Redesigning a minibinder against Cfr

The target was the bacterial ribosomal RNA large subunit methyltransferase Cfr.

Target sequence: MPESTCVYDVEGVERLRRALRLDPMEVKAFRKGLFKKFRPTSEVLHEFPGGDRLRVHPLTLFRRVDSAIDGATKLLFQTSTGMLIESVILRIGTGRTTLCVSSQIGCAAACSFCATGKMGIARNLSAAEILDQFLQASQIVAGEGEGATIRNLVFMGMGEPLHNEMELVTAIERLTSADFFHHPPSKIIVSTVGIADGMRRLAERFPKVNLALSLHSVRTEVRERLIPVGRRYPLPELRETIRGLNDRFGATVMIEYLLLGGVNDSLEDARELAEWLRGLQVHVNLIPYNPIDEAPELVGSPPETREAFANVLKSAGYKTTTRYSLGGDIEAACGQLVRHENRIRAMSAVGTTVPLTLSE

Starting binder: SVEEIVEKFYKLAKVFDKLEDYKLQIEVVGDLLLLMYVLIEDKDFTKEEKEEAKRLLEDLQIALYYPPEEFKKISKEAIKEFVEILKR

The two are predicted to dock like this:
Amino acid sequence: MPESTCVYDVEGVERLRRALRLDPMEVKAFRKGLFKKFRPTSEVLHEFPGGDRLRVHPLTLFRRVDSAIDGATKLLFQTSTGMLIESVILRIGTGRTTLCVSSQIGCAAACSFCATGKMGIARNLSAAEILDQFLQASQIVAGEGEGATIRNLVFMGMGEPLHNEMELVTAIERLTSADFFHHPPSKIIVSTVGIADGMRRLAERFPKVNLALSLHSVRTEVRERLIPVGRRYPLPELRETIRGLNDRFGATVMIEYLLLGGVNDSLEDARELAEWLRGLQVHVNLIPYNPIDEAPELVGSPPETREAFANVLKSAGYKTTTRYSLGGDIEAACGQLVRHENRIRAMSAVGTTVPLTLSE
Amino acid sequence: SVEEIVEKFYKLAKVFDKLEDYKLQIEVVGDLLLLMYVLIEDKDFTKEEKEEAKRLLEDLQIALYYPPEEFKKISKEAIKEFVEILKR
């Protein structure tokens, strides 16, 4: 089998071009076909003289599940090790299409409200695997109609993106590069549980990329219960990090706040949040909670409670929005499938990376 | 079986103690986390043992966010304590 070159490997593609004595315009043409026009991969590779030596998709589409009730499509991709990850296409009624992408298989953050944190798996995705979610989803969306594209990209799927910082940075470089996708940095959101040093590095490298902080409470005991990594990145450090981003880059930070009935949704909680945010440049995004089987003790806040909470923040002067809830009819079944399949595959791989014979 | 998973946990705990390579240590912790999660679900722990095991699982998960030296220290302690629970 001839050795194949990853399309995202700039040096490897240049070596292939030179080896085949191809005009640089041949490389520009296949990149435009894939990354700007989102044409079917087989067509683009057929037109490129070295197409049989290119590797485009590290991910295999395992399953597509379309919501019966709204514009959500969940894509289950299989990695080269057989593990599953999720991407979600969200078609909002305003005509905006958003892709939610995964950065890890599983997540080490141990968040109590997240099914991903309950899998016991945390493996980084490569930059190519991150990028291929966007490429394949964009090819699907392009096939839905003339001019249809993914407008927004959010790192709100599986994993903590800043725990996979190196691959994340490479992925964002390709996403925003004129030689590749040329996606506007301002249409990318990286959500984090608050890896403060990673937030600062990301903002310095990509000042136009948006950061969202999964805050969920400003009471230390509540936040640590919901987000155990908060023991490593405490609230005072997060507040100073947001201030630093505001001052140094003029960046508004999105504050994600999951509304959990009887946990963090009182009017006093809203007032404490408003006080904690004083002097910061933020946009508060309230998130209605969708119950998961893995956390049966957690329930969503009633709509009246969410509205009252939001009004406290708005009255305090904060831009406050509520995140759209899509795909509720397909979320549980897809999550169960992913967890089941990944556990089976991960268990079969235990001890294969580092030999168990070293235990002797 | 639960017994097979326990034996794999013991072996990987010993492997972790012998490793110096941070990247390989991360891989072993990933395997240990999976085994801990399965054992917490399937093994016949007492109520107190299950709560202690869950705390140790959480500690090991959080260790992945620390610099290498602190990661190694936290991981070693969590793994050792979990082995002690398994031996009861």
């Amino acid at each position: 089998m001839p050795e194949s070159t990853c399309v995202y490997d700039v040096e490897g593609v240049e070596r292939l071009r030179r080896a085949l004595r191809l005009d640089p315009m041949e490389v520009k043409a296949f990149r435009k076909g894939l990354f700007k026009k989102f044409r079917p991969t087989s067509e683009v590779l057929h037109e490129f003289p070295g197409g049989d030596r290119l590797r485009v998709h590290p991910l295999t589409l395992f399953r597509r599940v379309d919501s019966a009730i709204d514009g959500a499509t969940k894509l289950l991709f299989q990695t080269s090790t057989g593990m599953l990850i999720e991407s979600v296409i969200l078609r909002i009624g305003t005509g905006r299409t958003t892709l939610c992408v995964s950065s890890q298989i599983g997540c080490a953050a141990a968040c109590s409200f997240c099914a991903t944190g309950k899998m016991g798996i945390a493996r980084n995705l490569s930059a190519a695997e991150i990028l291929d979610q966007f490429l394949q989803a964009s090819q699907i969306v392009a096939g839905e109609g003339e001019g249809a594209t993914i407008r927004n990209l959010v790192f709100m799927g599986m994993g903590e993106p800043l725990h996979n910082e190196m691959e994340l940075v490479t992925a964002i470089e390709r996403l925003t590069s004129a030689d590749f996708f040329h996606h506007p940095p301002s249409k990318i959101i990286v959500s984090t549980v608050g890896i403060a040093d990673g937030m600062r590095r990301l903002a310095e490298r990509f000042p136009k990329v948006n950061l969202a902080l999964s805050l969920h409470s400003v009471r230390t005991e509540v936040r640590e219960r919901l987000i155990p990594v908060g023991r490593r990145y405490p609230l005072p450090e997060l507040r100073e990090t947001i201030r630093g981003l505001n001052d140094r880059f003029g960046a508004t930070v999105m504050i994600e706040y999951l509304l959990l009935g009887g946990v963090n949704d009182s009017l006093e909680d809203a007032r404490e949040l408003a006080e904690w945010l004083r002097g910061l440049q933020v946009h508060v995004n309230l998130i209605p909670y969708n119950p998961i089987d893995e956390a049966p003790e957690l329930v969503g806040s009633p709509p009246e409670t969410r509205e009252a909470f939001a009004n406290v923040l708005k009255s305090a002067g904060y831009k406050t929005t509520t995140r759209y809830s899509l795909g509720g009819d397909i979320e549980a079944a897809c999550g169960q499938l992913v967890r089941h399949e990944n556990r089976i595959r991960a268990m079969s791989a235990v001890g294969t990376t580092v030999p168990l014979t070293l235990s002797e | 079986s639960v017994e097979e998973i326990v034996e794999k946990f013991y072996k990987l705990a010993k492997v972790f103690d012998k490793l110096e390579d941070y990247k390989l240590q991360i891989e072993v912790v990933g395997d240990l986390l999976l085994l801990m999660y399965v054992l917490i679900e399937d093994k016949d722990f007492t109520k107190e043992e299950k709560e202690e095991a869950k705390r140790l699982l959480e500690d090991l998960q959080i260790a992945l966010y620390y610099p290498p030296e602190e990661f190694k220290k936290i991981s070693k302690e969590a793994i050792k304590e979990f082995v002690e629970i398994l031996k009861r």

None of these binders was made or assayed; all structures and binding effects were computed.

1. Q61L replaced a glutamine in the binder's third helix that rested against target A110. Predicted binding was essentially unchanged, so the starting design remained the running best. Leucine also reached target A108, but binder L64 lost its backbone hydrogen bond to target H163. Gains and losses may have cancelled.

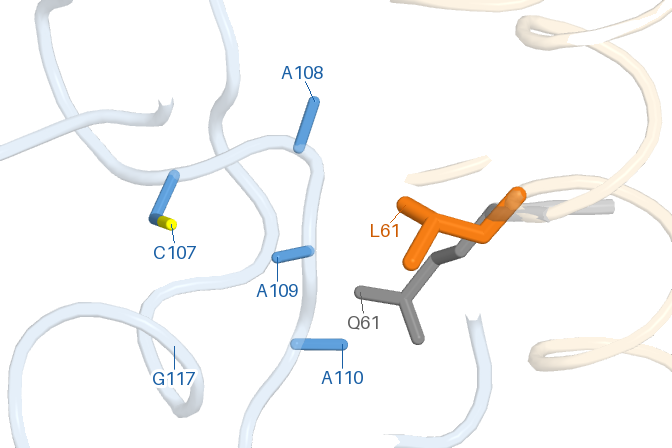
Q61L, with the old side chain gray, the new one orange, and target C107, A108, A109, A110 and G117 blue. Throughout, dashed lines are the polar contacts of just the one model drawn; the text counts only contacts that most of the models share.

2. E27P and L34A altered helix 2, where E27 touched target T353 and L34 met target A346 and M347. The pair was predicted to weaken binding. Proline kept the T353 contact, but alanine hardly reached leucine's partners. Lost hydrophobic packing, helix strain from proline, or both could have been responsible.

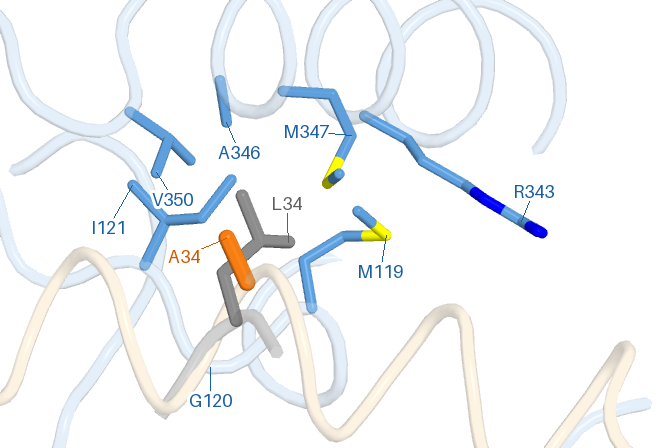
L34A with target A346 and M347.

3. L34Y exchanged the same leucine, beside target A346 and M347, for tyrosine. This mutant was predicted to bind worse. Tyrosine kept both partners, touched target I121 and hydrogen-bonded to the target backbone at G120 and R343, so the contacts did not explain the decline.

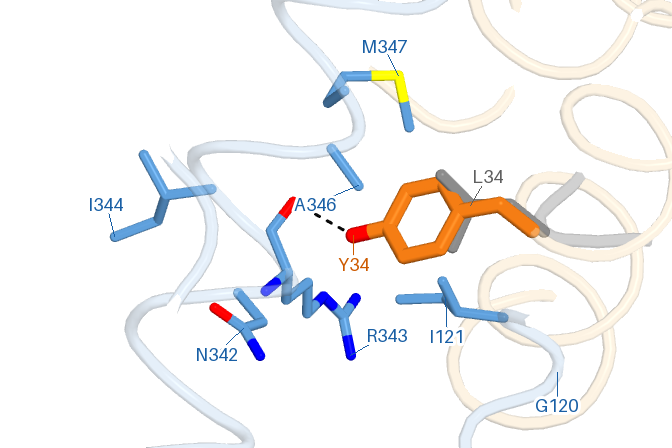
L34Y with target G120, I121, R343, A346 and M347.

4. I62V and Y65F changed helix 3, where I62 met target P228 and Y65 sat among target A108, A109, H163, I195, V229 and Y233. Together they were predicted to strengthen binding, giving a new running best. Valine added target R231. Phenylalanine kept tyrosine's neighbors, lost its hydrogen bond to A109 and bonded through its backbone to target R232. This largely nonpolar pocket may prefer a ring without a hydroxyl, though neither replacement was tried alone.

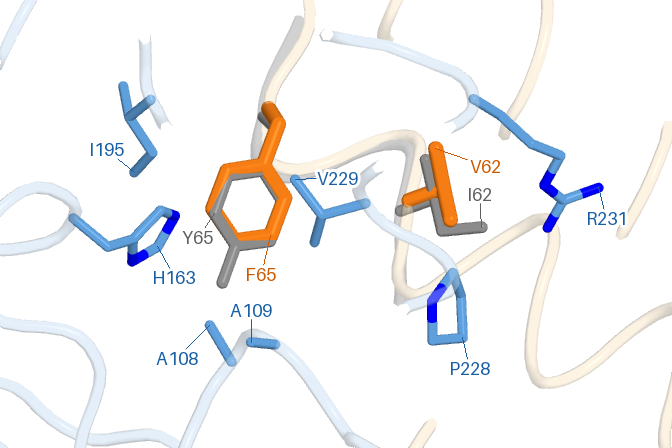
Y65F and I62V with target A109, H163, I195, P228 and R231.

5. L12Y replaced a helix 1 leucine lying against target L356, and D31E lengthened a helix 2 aspartate that touched target V350 and hydrogen-bonded to the backbone of target G351. The mutant was predicted to bind worse than the running best. Tyrosine bonded to the target backbone at G351 and V354, while glutamate only grazed the target. The shorter acid may have fitted better, or the ring may have crowded it.

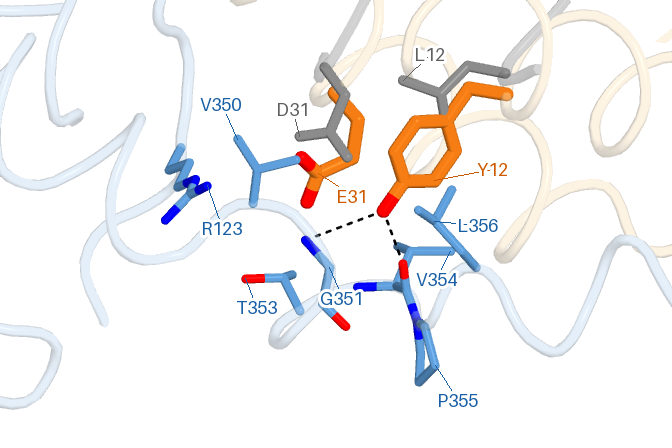
D31E and L12Y with target V350, G351, V354 and L356.

6. K8S shortened a helix 1 lysine that brushed target V350 and L356, while E58N replaced a helix 3 glutamate contacting target P228 and R231. The combination was predicted to bind far worse. It could not be placed reliably on the target, leaving no contacts to interpret. Removing a negative charge near R231 was one possible cause.

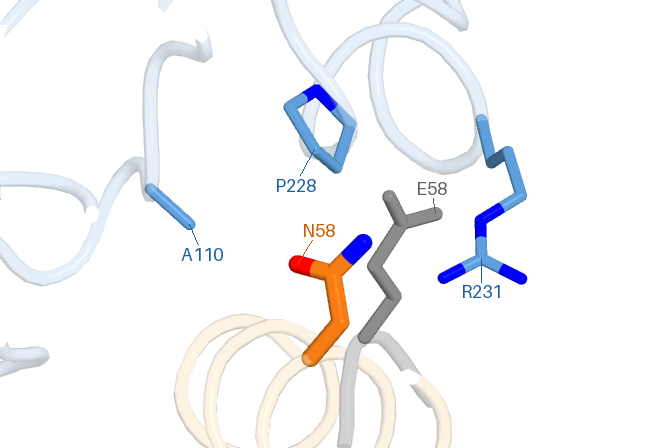
E58N with target A110, P228 and R231.

7. L12Y was paired with L64V in helix 3. L12 leaned on target L356, and L64 skimmed target A108 and H163. These replacements were predicted to weaken binding. Valine settled against H163, but tyrosine shifted to target V350 and G351, and binder K14 and K18 lost contacts with target S359. The ring may have unsettled helix 1.

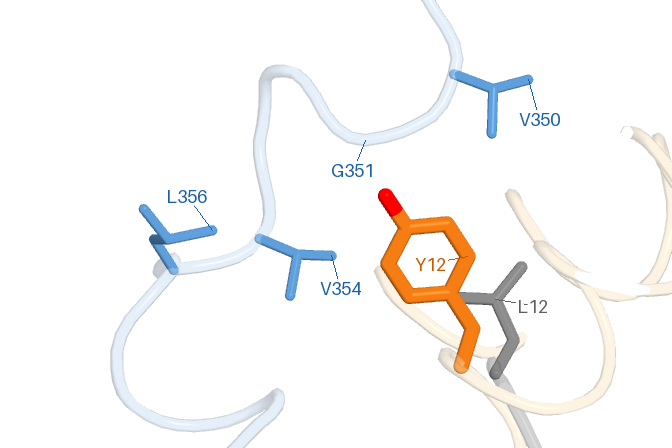
L12Y with target V350, G351, V354 and L356.

8. I5T changed a helix 1 isoleucine touching target M347, and L57K a helix 3 leucine with no lasting target contact. Predicted to bind better, this mutant became the running best. Threonine let go of M347, while lysine hydrogen-bonded to the backbone of target K118, and binder Q61 gained bonds to the target backbone at C107 and A108. These polar contacts plausibly outweighed the losses, including binder E41's salt bridge to target R343, although the replacements were not separated.

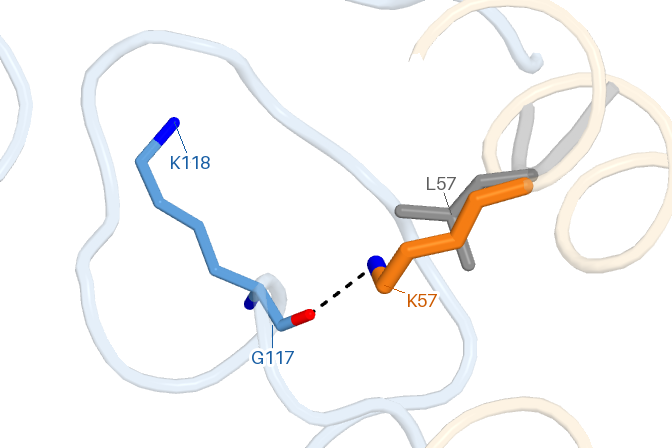
L57K with target G117 and K118.

9. L33M replaced a helix 2 leucine that grazed target M119 and G120, and K57E reversed the charge of the lysine bonded to target K118. Binding was predicted to weaken. Both new residues merely brushed G120. Glutamate cannot donate a hydrogen bond to a backbone carbonyl as lysine can, which probably contributed.

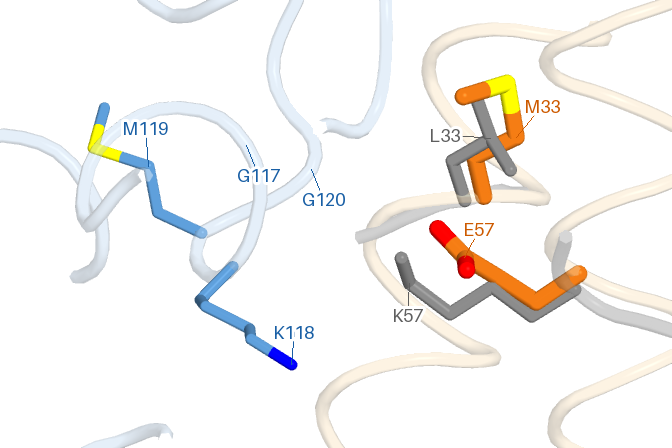
K57E and L33M with target K118, M119 and G120.

10. I85L altered a helix 4 residue without a steady target partner. Predicted binding stayed about level, and the running best was kept. Leucine found no partner either, as expected away from the interface.

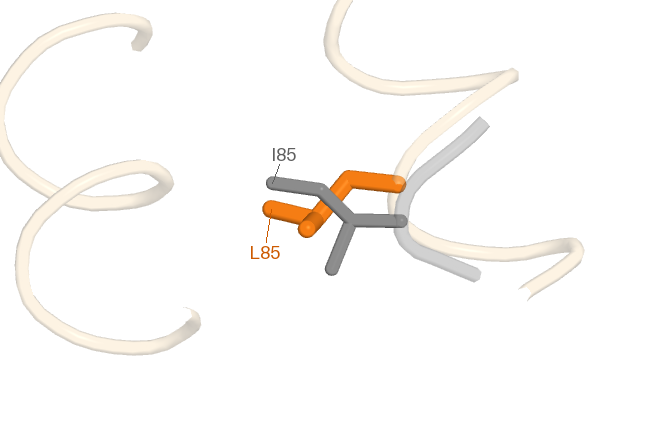
I85L, with no target residue near enough to draw.

11. V38M lengthened a helix 2 valine in light contact with target R343 and M347. The mutant was predicted to bind worse. Methionine packed against M347, but binder Q61 lost its bonds to target C107 and A108, and binder L24 left target V354. The extra length may have nudged the binder out of position.

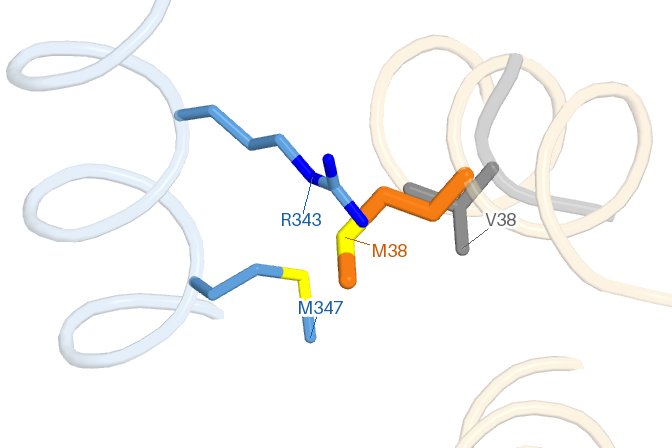
V38M with target R343 and M347.

12. K18D and L19T changed the end of helix 1 and the following loop. K18 hydrogen-bonded to the target backbone at L358, S359 and E360, and L19 touched target V354. The pair was predicted to weaken binding. Both new residues only skimmed target L358. Aspartate was probably a poor match for backbone carbonyls and the acidic end of the target chain.

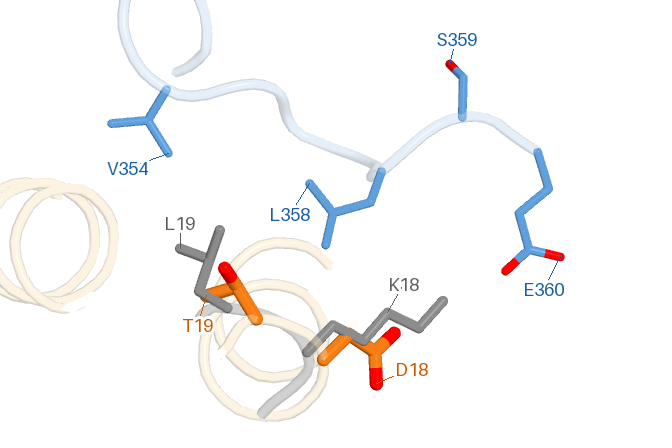
K18D and L19T with target V354, L358, S359 and E360.

13. G30Y added a side chain in helix 2, where glycine scarcely reached target I121. It was predicted to strengthen binding and was carried into the running best. Tyrosine lay against target I121, A122 and R123, and binder E41 regained its salt bridge to target R343. The ring likely filled empty space, and replacing flexible glycine may also have steadied the helix.

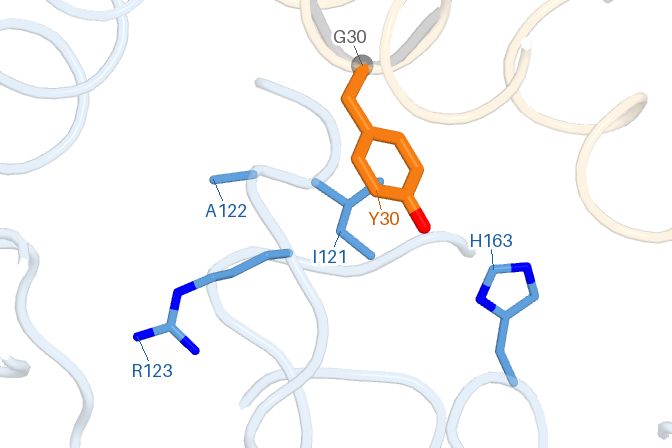
G30Y with target I121, A122 and R123.

14. E41Q neutralized the helix 2 glutamate paired with target R343. Little change in binding was predicted, so the running best stood. Glutamine hydrogen-bonded to the same arginine, apparently an adequate substitute for the salt bridge.

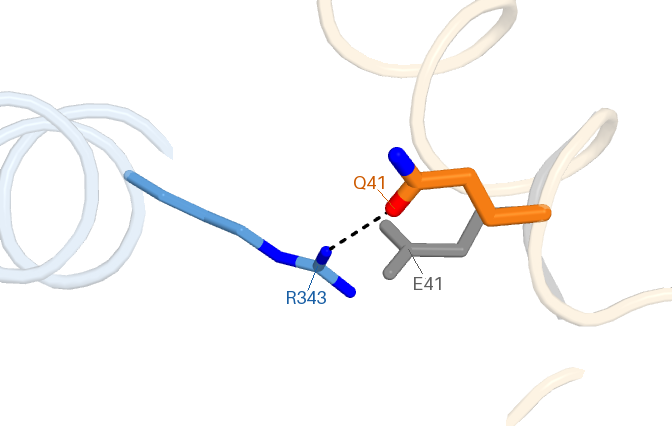
E41Q with target R343.

15. L12W and L35Y put aromatic rings in helices 1 and 2, where L12 met target L356 and L35 met target M347 and V350. This mutant was predicted to bind worse. Tryptophan moved to target G351 and V354, tyrosine kept only V350, and binder K11, K14 and K18 lost contacts. Either ring may have been too bulky for its site.

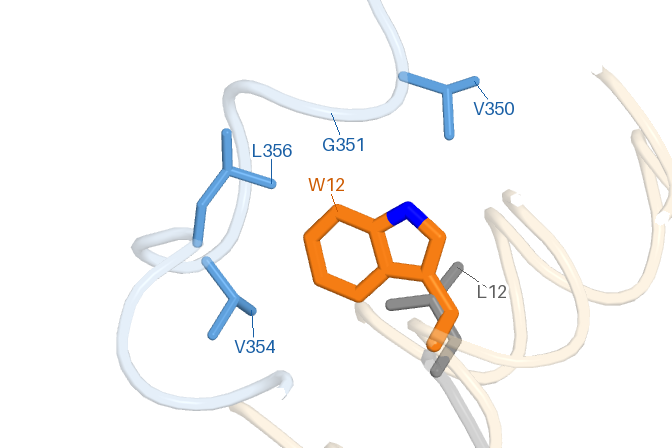
L12W with target V350, G351, V354 and L356.

16. K8N and K14L removed helix 1 lysines, the first loosely touching target M347, V350 and L356, the second resting on target S359. The replacements were predicted to weaken binding. Asparagine packed against L356 and leucine retained S359, so the contacts offered no clear reason.

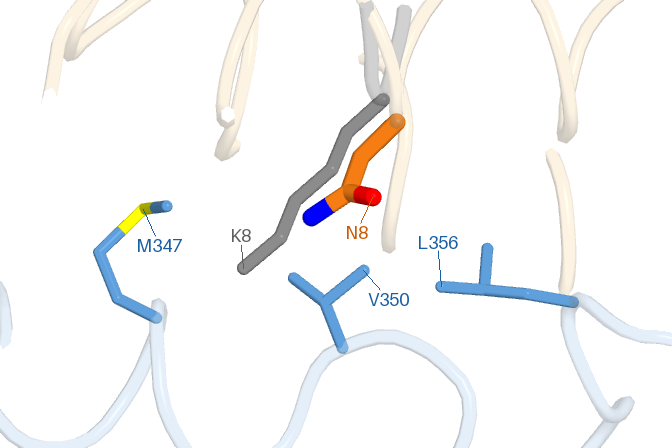
K8N with target M347, V350 and L356.

The overall best design came from mutant 13 and carried I5T, G30Y, L57K, I62V and Y65F. It was predicted to bind far better than the starting design, with a confidently modelled interface.

Final binder: SVEETVEKFYKLAKVFDKLEDYKLQIEVVYDLLLLMYVLIEDKDFTKEEKEEAKRLKEDLQVALFYPPEEFKKISKEAIKEFVEILKR

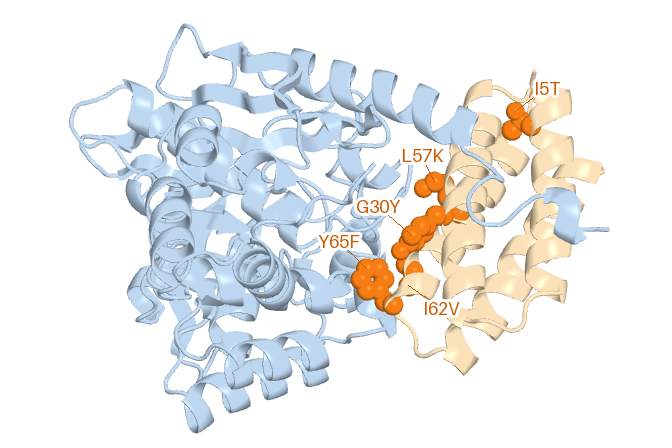
The final complex, with the target pale blue, the binder pale orange and the changed side chains as orange spheres.

Against Cfr, the predictions favored a binder whose third helix combined packing with hydrogen bonds to the target backbone. Binder F65 occupied the pocket around target A108, H163, I195 and V229, with binder V62 against target P228. Binder K57 and Q61 supplied hydrogen-bonding side chains, and acidic E58 and D59 paired with target R231. In helix 2, the predictions favored tyrosine at 30, aspartate at 31, and modestly sized nonpolar residues at 34, 35 and 38 around target M347, while position 41 accepted glutamate or glutamine. Helix 1 held the end of the target chain through leucine at 12, valine at 15 and lysines at 11, 14 and 18.

The predictions argued against tyrosine at binder position 34 and methionine at 38, even though each added local contacts. They also disfavored mutants with aromatics at 12 or 35, proline at 27, alanine at 34, glutamate at 31, acids at 18 or 57, or loss of the charges at 8, 14 and 58, although that evidence came only from paired replacements.